# Designing a nanobody against nucleoid-associated protein EDD63_11164

The site on EDD63_11164, a nucleoid-associated protein from Erysipelotrichaceae, poses a mixed chemical problem. Its strands, glycine-rich loop and neighboring helix put hydrophobic side chains beside charges and polar backbone groups, so a binder must cover the greasy parts while replacing the hydrogen bonds that water supplies to the rest. All structures and binding effects described here are computed, not measured.

Target sequence: MDLNALMKQAQKMQKDMAKQENELKEKQYVSSVGGGVVEITMNGAFEVVSVFIKDEVLDQDNQGMIEELVQMAMNDVLKQATEEKEAAMASLTGGMKIPGM

Starting nanobody: QVQLQESGGGLVQAGGSLRLSCAASGRTDSIFLYGWYRQAPGKEREFVATITNGGATNYADSVKGRFTISRDNAKNTVYLQMNSLKPEDTAVYYCAANSADNVAVVVPDEEAYNYWGQGTQVTVSS

A model of the two together, with the target as the first chain:
Amino acid sequence: MDLNALMKQAQKMQKDMAKQENELKEKQYVSSVGGGVVEITMNGAFEVVSVFIKDEVLDQDNQGMIEELVQMAMNDVLKQATEEKEAAMASLTGGMKIPGM
Amino acid sequence: QVQLQESGGGLVQAGGSLRLSCAASGRTDSIFLYGWYRQAPGKEREFVATITNGGATNYADSVKGRFTISRDNAKNTVYLQMNSLKPEDTAVYYCAANSADNVAVVVPDEEAYNYWGQGTQVTVSS
Repeated sequence: MDLNALMKQAQKMQKDMAKQENELKEKQYVSSVGGGVVEITMNGAFEVVSVFIKDEVLDQDNQGMIEELVQMAMNDVLKQATEEKEAAMASLTGGMKIPGM
Repeated sequence: QVQLQESGGGLVQAGGSLRLSCAASGRTDSIFLYGWYRQAPGKEREFVATITNGGATNYADSVKGRFTISRDNAKNTVYLQMNSLKPEDTAVYYCAANSADNVAVVVPDEEAYNYWGQGTQVTVSS
């Protein structure tokens, strides 16, 4: 096994992963729940871009419903953003074992 | 079900401006996402811009600073203001929308949209 060839291959993979990560930062993930009552948008850098709640439901009797929908929408976008990042990284590493990675 | 109709396309000289409109009809109160896409002859359809109910926007790098997406919810209409037009902006422009519920979608992926308009031609002459 040639360790120099493995190190060069690992360096190229790190560069490719950095490019992929930068491209992923531009993607946005949008969840709309409760018939459009709550909408959350998050980007690939895991920043919340916007939160939208319909004016028509803003009433103290609806507080519990709104809290549940916010939790659902937030978990949806977090899951999607995480899965897309993991899928992109898995594609680049293609089953190759790299020490320290 | 949702129908989308684009308008505002045409022929314009390089450096000029156009404003595209997309009118939505049908069950429009559940639309949470609008987008604009374009397809030049011999090329794959490409992302241009999106806007959410909350006003979050996303633009393709090739149009940032020149194009602005906006929406008027009272009229169920989305707009694309195109400034500083270049010959490479020549394409058929498509309006797209998503009204699915309980789903997280990836923007700018075309799978994020389940309704599409027929397209409007924009031609930019040099």

Numbering is sequential along each chain and follows no antibody scheme. Mutations are always in the binder, and each trial modifies the best design so far, called the template. Initially, the binder's CDR3 loop pairs backbone to backbone with target Q28, V30 and S32, while CDR1 and CDR2 lie against nearby side chains.

1. What do N53D and A56S do in CDR2? Predicted affinity is lower. In the template, N53 makes a backbone hydrogen bond to target E39 and touches target F52, while A56 rests on target T41. The variant cannot be placed reliably, so repulsion between the new aspartate and target E39 is only a possibility.

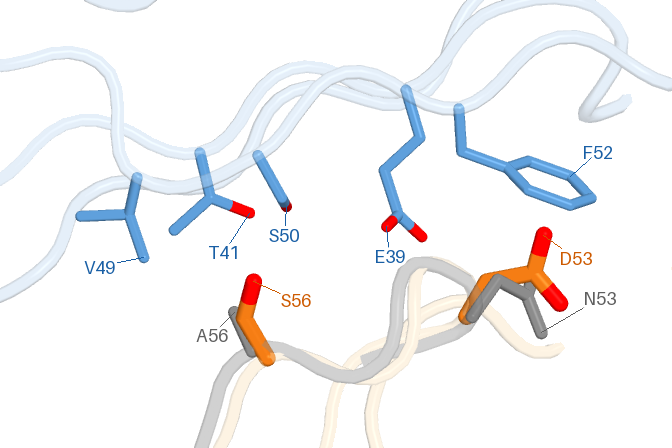
N53D and A56S, overlaid on the earlier pose, near target E39, T41 and F52, with old side chains gray, new ones orange and target residues blue. Only one of the repeated predictions is pictured each time, with dashes for its possible hydrogen bonds; some don't hold up in repeat predictions, and the text doesn't count them.

2. How does T57S, also in CDR2, fare? It is predicted to bind worse. T57 only grazes target Q28, and the variant has no dependable pose, so the contacts do not explain the cost of removing a methyl group.

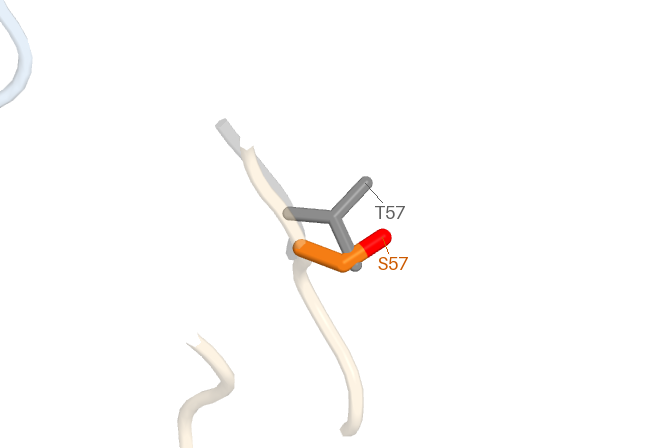
T57S, with no target residue close enough to draw.

3. What follows from V107H in CDR3? The mutation is predicted to be deleterious. V107 pairs its backbone with that of target Q28. The variant's placement is uncertain, but valine favors extended strands and may support this pairing better than histidine.

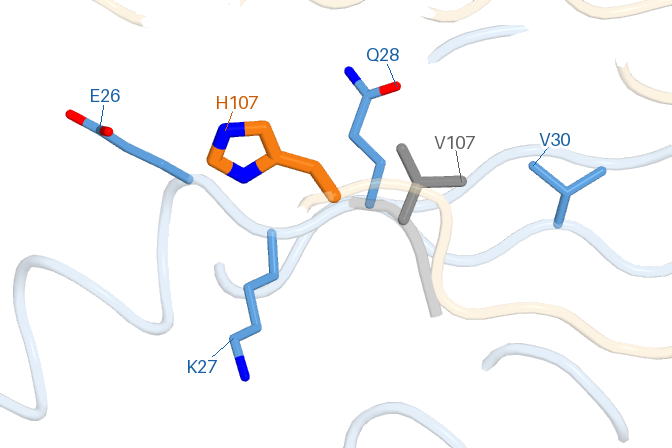
V107H beside target E26, K27, Q28 and V30.

4. What happens with D101T and V103Y in CDR3? Predicted affinity is lower. D101 hydrogen-bonds to the backbone of target G35, and V103 lightly brushes target V30, S31 and S32. Without a trustworthy model of the variant, losing the charge and adding the ring remain equally possible causes.

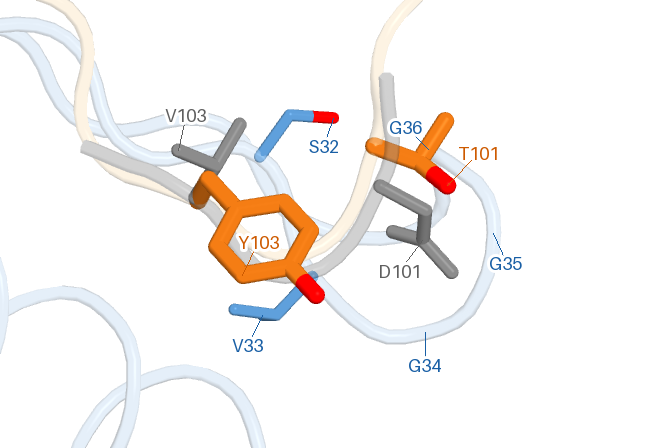
D101T and V103Y near target S32 through G36.

5. Does F32N in CDR1 change anything? It is predicted to be neutral, and the template stays. F32 lies against target V30 and S32, whereas asparagine reaches only the serine, and binder N53 loses contact with target F52. The aromatic ring appears dispensable in this setting.

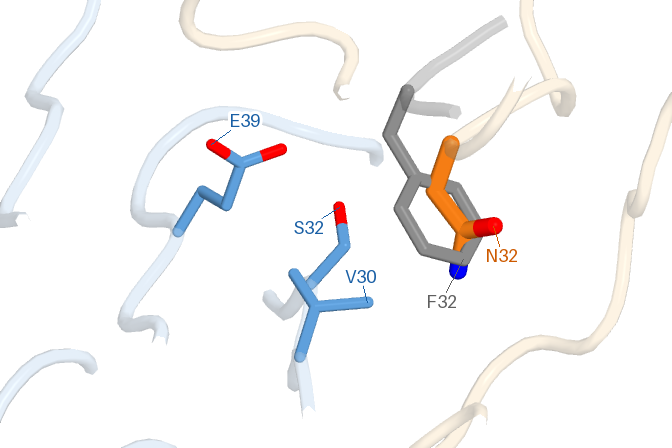
F32N with target V30, S32 and E39.

6. What is the effect of P108D in CDR3? Predicted affinity is higher. Proline has no lasting target contact, but aspartate forms a salt bridge with target K27. Binder N102 also gains a hydrogen bond to the backbone of target G34, and binder V107 settles against target V30. Both charge pairing and release of proline's backbone constraint may contribute. P108D enters the template.

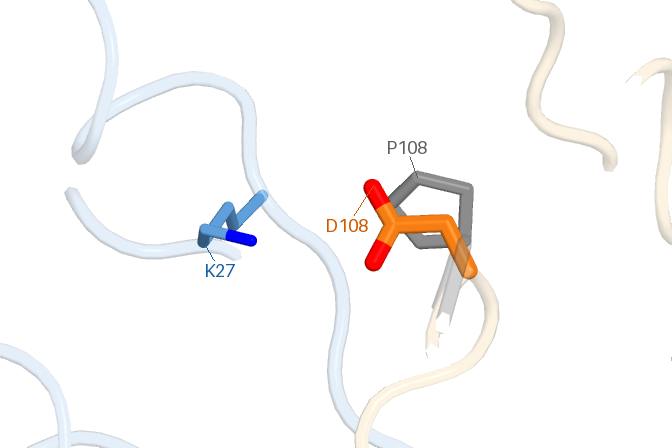
P108D with target K27.

7. How does T52Q in CDR2 combine with S99A, V106A and A112S in CDR3? The variant is predicted to bind better and becomes the template. Q52 stays against target V30 and hydrogen-bonds to target T41 instead of E39. A106 keeps target Y29 but gives up Q80 and E84, while binder positions 99 and 112 remain out of steady contact. Binder D109 gains a salt bridge to target K27, though it nears the like-charged E84, and some CDR2 contacts disappear. The new polar pairings may outweigh these losses, but no single mutation can be credited.

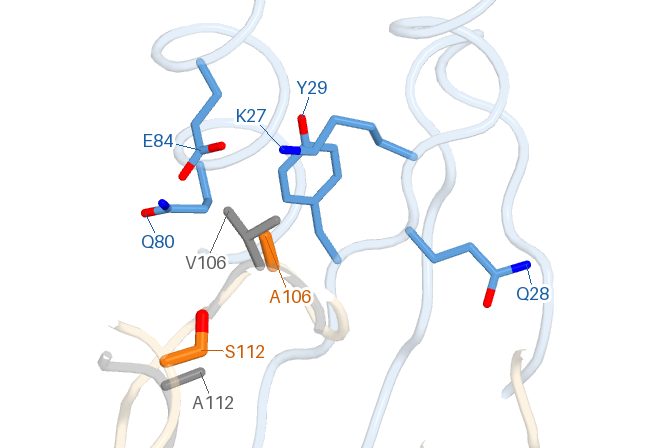
V106A and A112S with target K27, Y29, Q80 and E84.

8. What about N53R in CDR2 with D101E in CDR3? The pair is predicted to be deleterious. R53 forms a salt bridge with target E39 but approaches the positive target K54, and E101 keeps the bond to target G35. Binder G54, N102 and V103 lose their hydrogen bonds to target E39, G34 and S32, respectively, suggesting that the longer side chains disturb both loops.

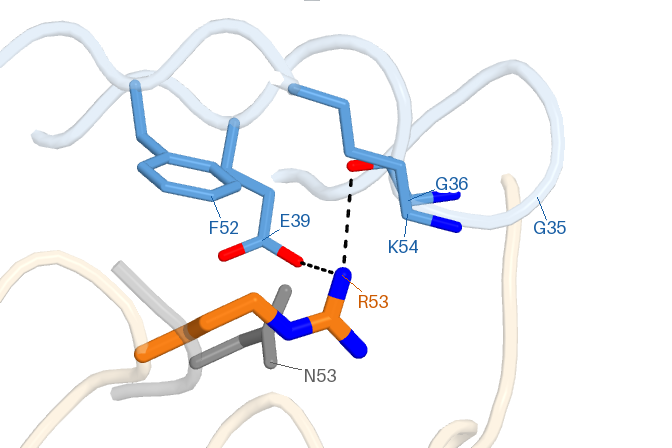
N53R among target G36, E39, F52 and K54.

9. Where do N58Y in CDR2 and V103S, A106E and D109E in CDR3 lead? Predicted affinity is about the same, and none is kept. Y58 trades a hydrogen bond to target Q28 for packing against target K27 and Q28, and S103 preserves the backbone pairing. The salt bridge to target K27 passes from binder position 109 to 106, as does the proximity to target E84, so the exchanges may cancel.

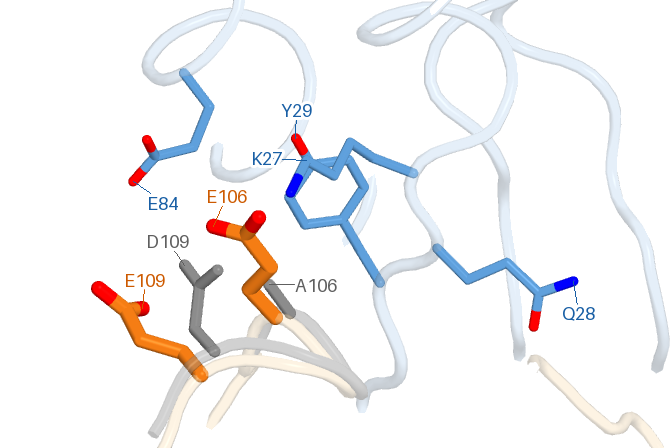
A106E and D109E near target K27, Y29 and E84.

10. How do D101Y and V107M in CDR3 compare with the template? They are predicted to bind worse. M107 retains valine's contacts, while Y101 lies against target S32, G35 and G36 without aspartate's hydrogen bond. Binder N102 and V103 also lose bonds to the target backbone, so packing may be a poor substitute for polar contacts here.

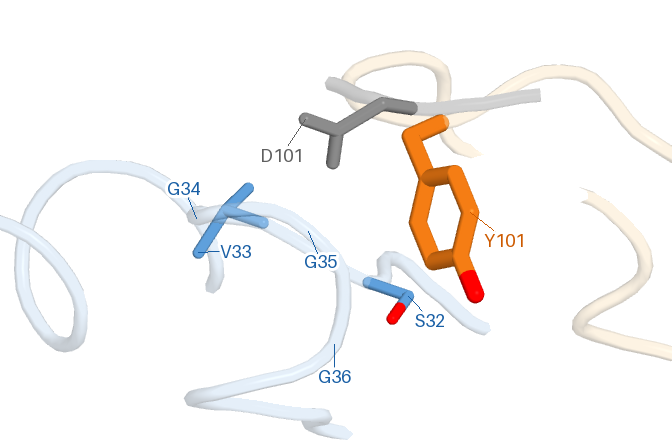
D101Y alongside target S32 through G36.

11. What does A106N in CDR3 do alone? Predicted affinity is lower. Asparagine touches target Y29 as alanine does, but binder D109 loses its salt bridge to target K27. The cost may therefore come indirectly, through a shift farther along the loop.

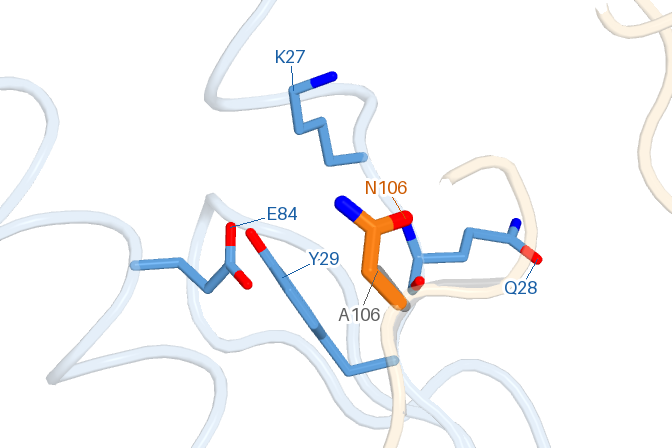
A106N with target K27, Q28, Y29 and E84.

12. What comes of G54L in CDR2 with N102D in CDR3? The variant is predicted to bind far worse. L54 reaches target F52 but loses glycine's backbone hydrogen bond to target E39. D102 keeps asparagine's bonds and adds contact with target V33. Leucine may distort a turn suited to glycine, or the new charge may sit poorly near target D76.

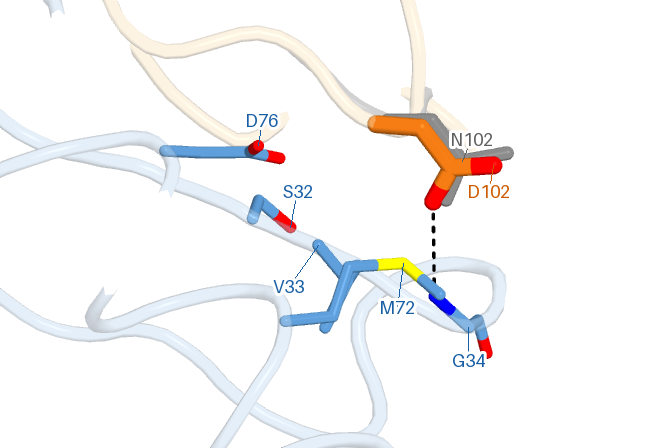
N102D near target S32, V33, G34 and D76.

13. How do F32L and L33I in CDR1 fare with V105I and V107Y in CDR3? Predicted affinity is far lower, and no reliable pose emerges. In the template, all these positions meet target V30, L33 only faintly, and both valines pair with the target backbone. Reshaping the whole cluster may prevent that close approach.

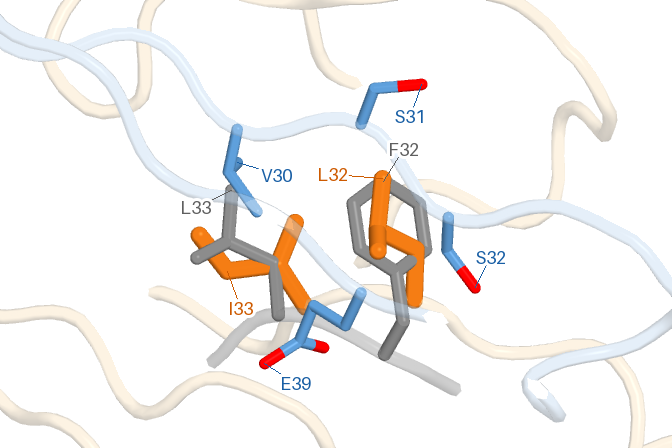
F32L and L33I with target V30, S31, S32 and E39.

14. What if CDR3 takes A104D, V105L, A106N and V107N? The set is predicted to be strongly deleterious. This stretch normally follows the target strand, with A104 against target S31, D76 and Q80. The variant's position is unresolved, but an acid beside target D76 and the loss of strand-favoring valines are plausible liabilities.

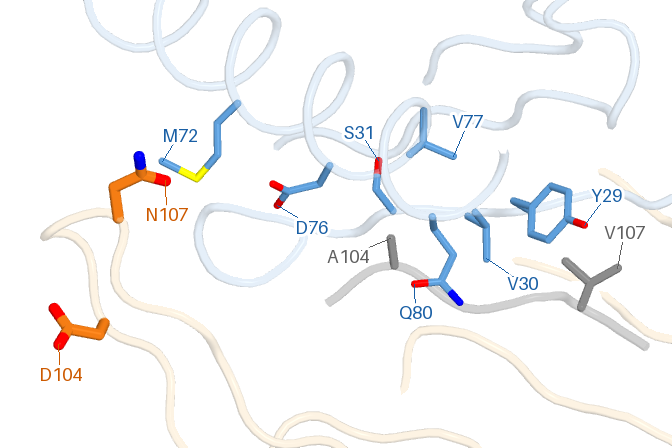
A104D and V107N, overlaid on the earlier pose, with target Y29, V30, S31, D76 and Q80.

15. What results from Q52H and G54Y in CDR2 plus A106M and D108E in CDR3? The design is predicted to bind worse. H52 touches target T41 without glutamine's hydrogen bond, and Y54 bonds to target G36 instead of E39. M106 adds contact with target K27, and E108 keeps its salt bridge. Binder N53, V103 and D109 all lose polar contacts, which the added packing apparently cannot repay.

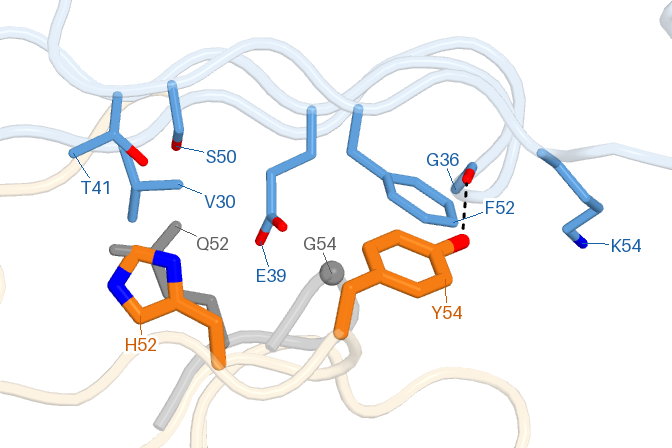
Q52H and G54Y among target V30, G36, E39, T41 and F52.

16. What do A100G and N102H do in CDR3? Predicted affinity is higher, and both join the template. H102 keeps the backbone pairing with target S32, touches target V33 and M72, and hydrogen-bonds to target D76. Binder D101 takes over the bond to target G34 and also meets V33. Histidine plausibly helps by linking strand to helix, although G100, without steady contacts of its own, may let the loop adjust.

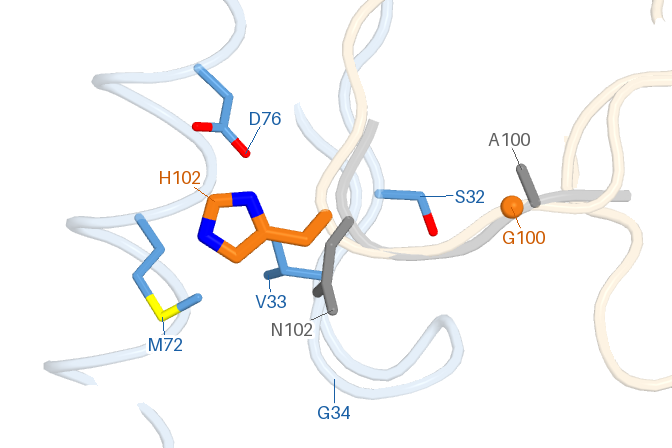
N102H and A100G with target S32, V33, G34, M72 and D76.

17. How does CDR3 respond to V103H, A104V, A106Q and D108L? Predicted affinity is much lower. V104 and Q106 add contacts with target V77 and K27, respectively, but H103 loses the backbone pairing with target S32, and CDR1 loses its packing against target V30. D108 only skims target K27 in this template, and leucine makes little contact either. The extra bulk may pry the strands apart.

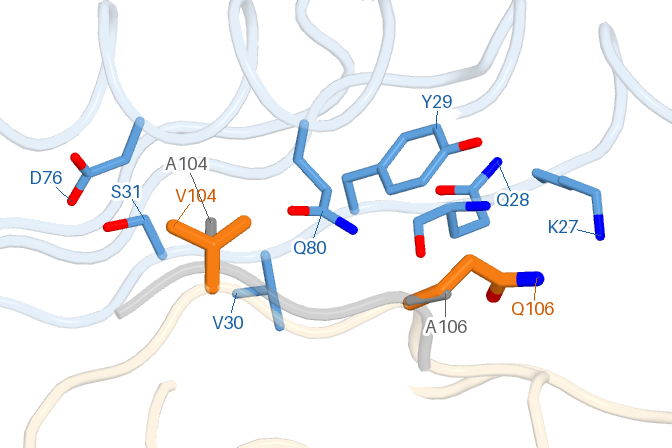
A104V and A106Q near target K27, Y29, S31, D76 and Q80.

18. What happens when N53R in CDR2 accompanies D101H in CDR3? The pair is predicted to bind far worse. N53, now only marginally in contact, gives way to an arginine that forms a salt bridge with target E39. However, H101 loses aspartate's hold on target V33, G34 and G35, and binder H102 loses its bond to target D76. That network probably matters more than the new bridge.

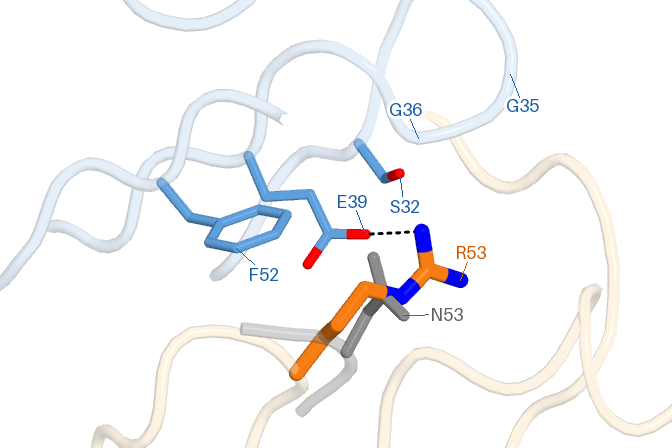
N53R with target G35, G36, E39 and F52.

19. What is the effect of N53E in CDR2 with V105I in CDR3? Together they are predicted to be strongly deleterious. E53 pairs with target K54 but lies near the like-charged target E39. I105 keeps its backbone bond and adds packing against target V30, while binder L33, D101 and D109 lose contacts with target V30, V33 and K27, respectively. Repulsion, crowding or both may be responsible.

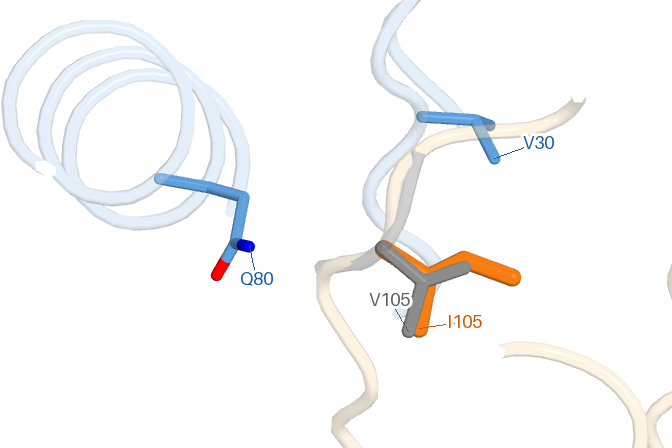
V105I with target V30 and Q80.

The best design overall comes from trial 16 and carries T52Q, S99A, A100G, N102H, V106A, P108D and A112S. It is predicted to bind far better than the starting nanobody, with moderate confidence in the modelled interface.

Final nanobody: QVQLQESGGGLVQAGGSLRLSCAASGRTDSIFLYGWYRQAPGKEREFVATIQNGGATNYADSVKGRFTISRDNAKNTVYLQMNSLKPEDTAVYYCAANAGDHVAVAVDDEESYNYWGQGTQVTVSS

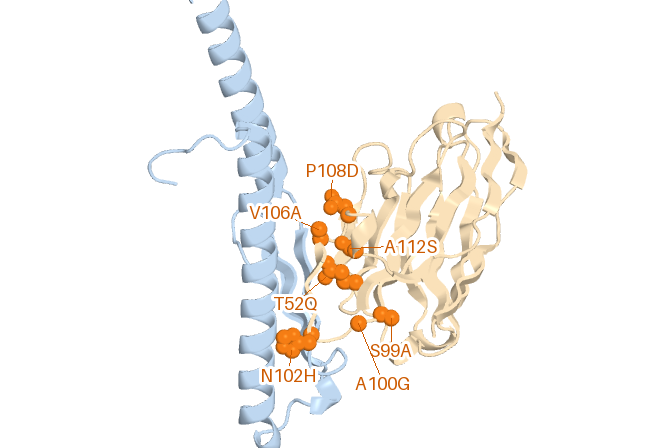
The final complex, with the target pale blue, the binder pale orange and side chains that differ from the start as orange spheres.

Against this target, the predictions favor a CDR3 whose residues 102 to 107 run along target Q28 to S32, paired through the backbone. Compact side chains suit binder positions 103 to 107, particularly alanine at 104 and 106 and valine at 105 and 107. At one end, binder D101 holds the target's glycine loop and H102 reaches target M72 and D76. At the other, an acidic partner for target K27 is favored, a role that D109 finally fills. In CDR2, Q52 bonds to target T41 and the G54 backbone bonds to target E39. Binder F32 and L33 cover target V30, although the ring appears optional in the starting design.

The predictions disfavor T57S, A106N and V107H individually. With less certainty, because these mutations come in groups, they also disfavor replacing D101, putting a charge at binder position 53, and adding bulk at 54 or 105. Extra packing or a new salt bridge generally fails to raise predicted affinity when the backbone pairing is lost along the way.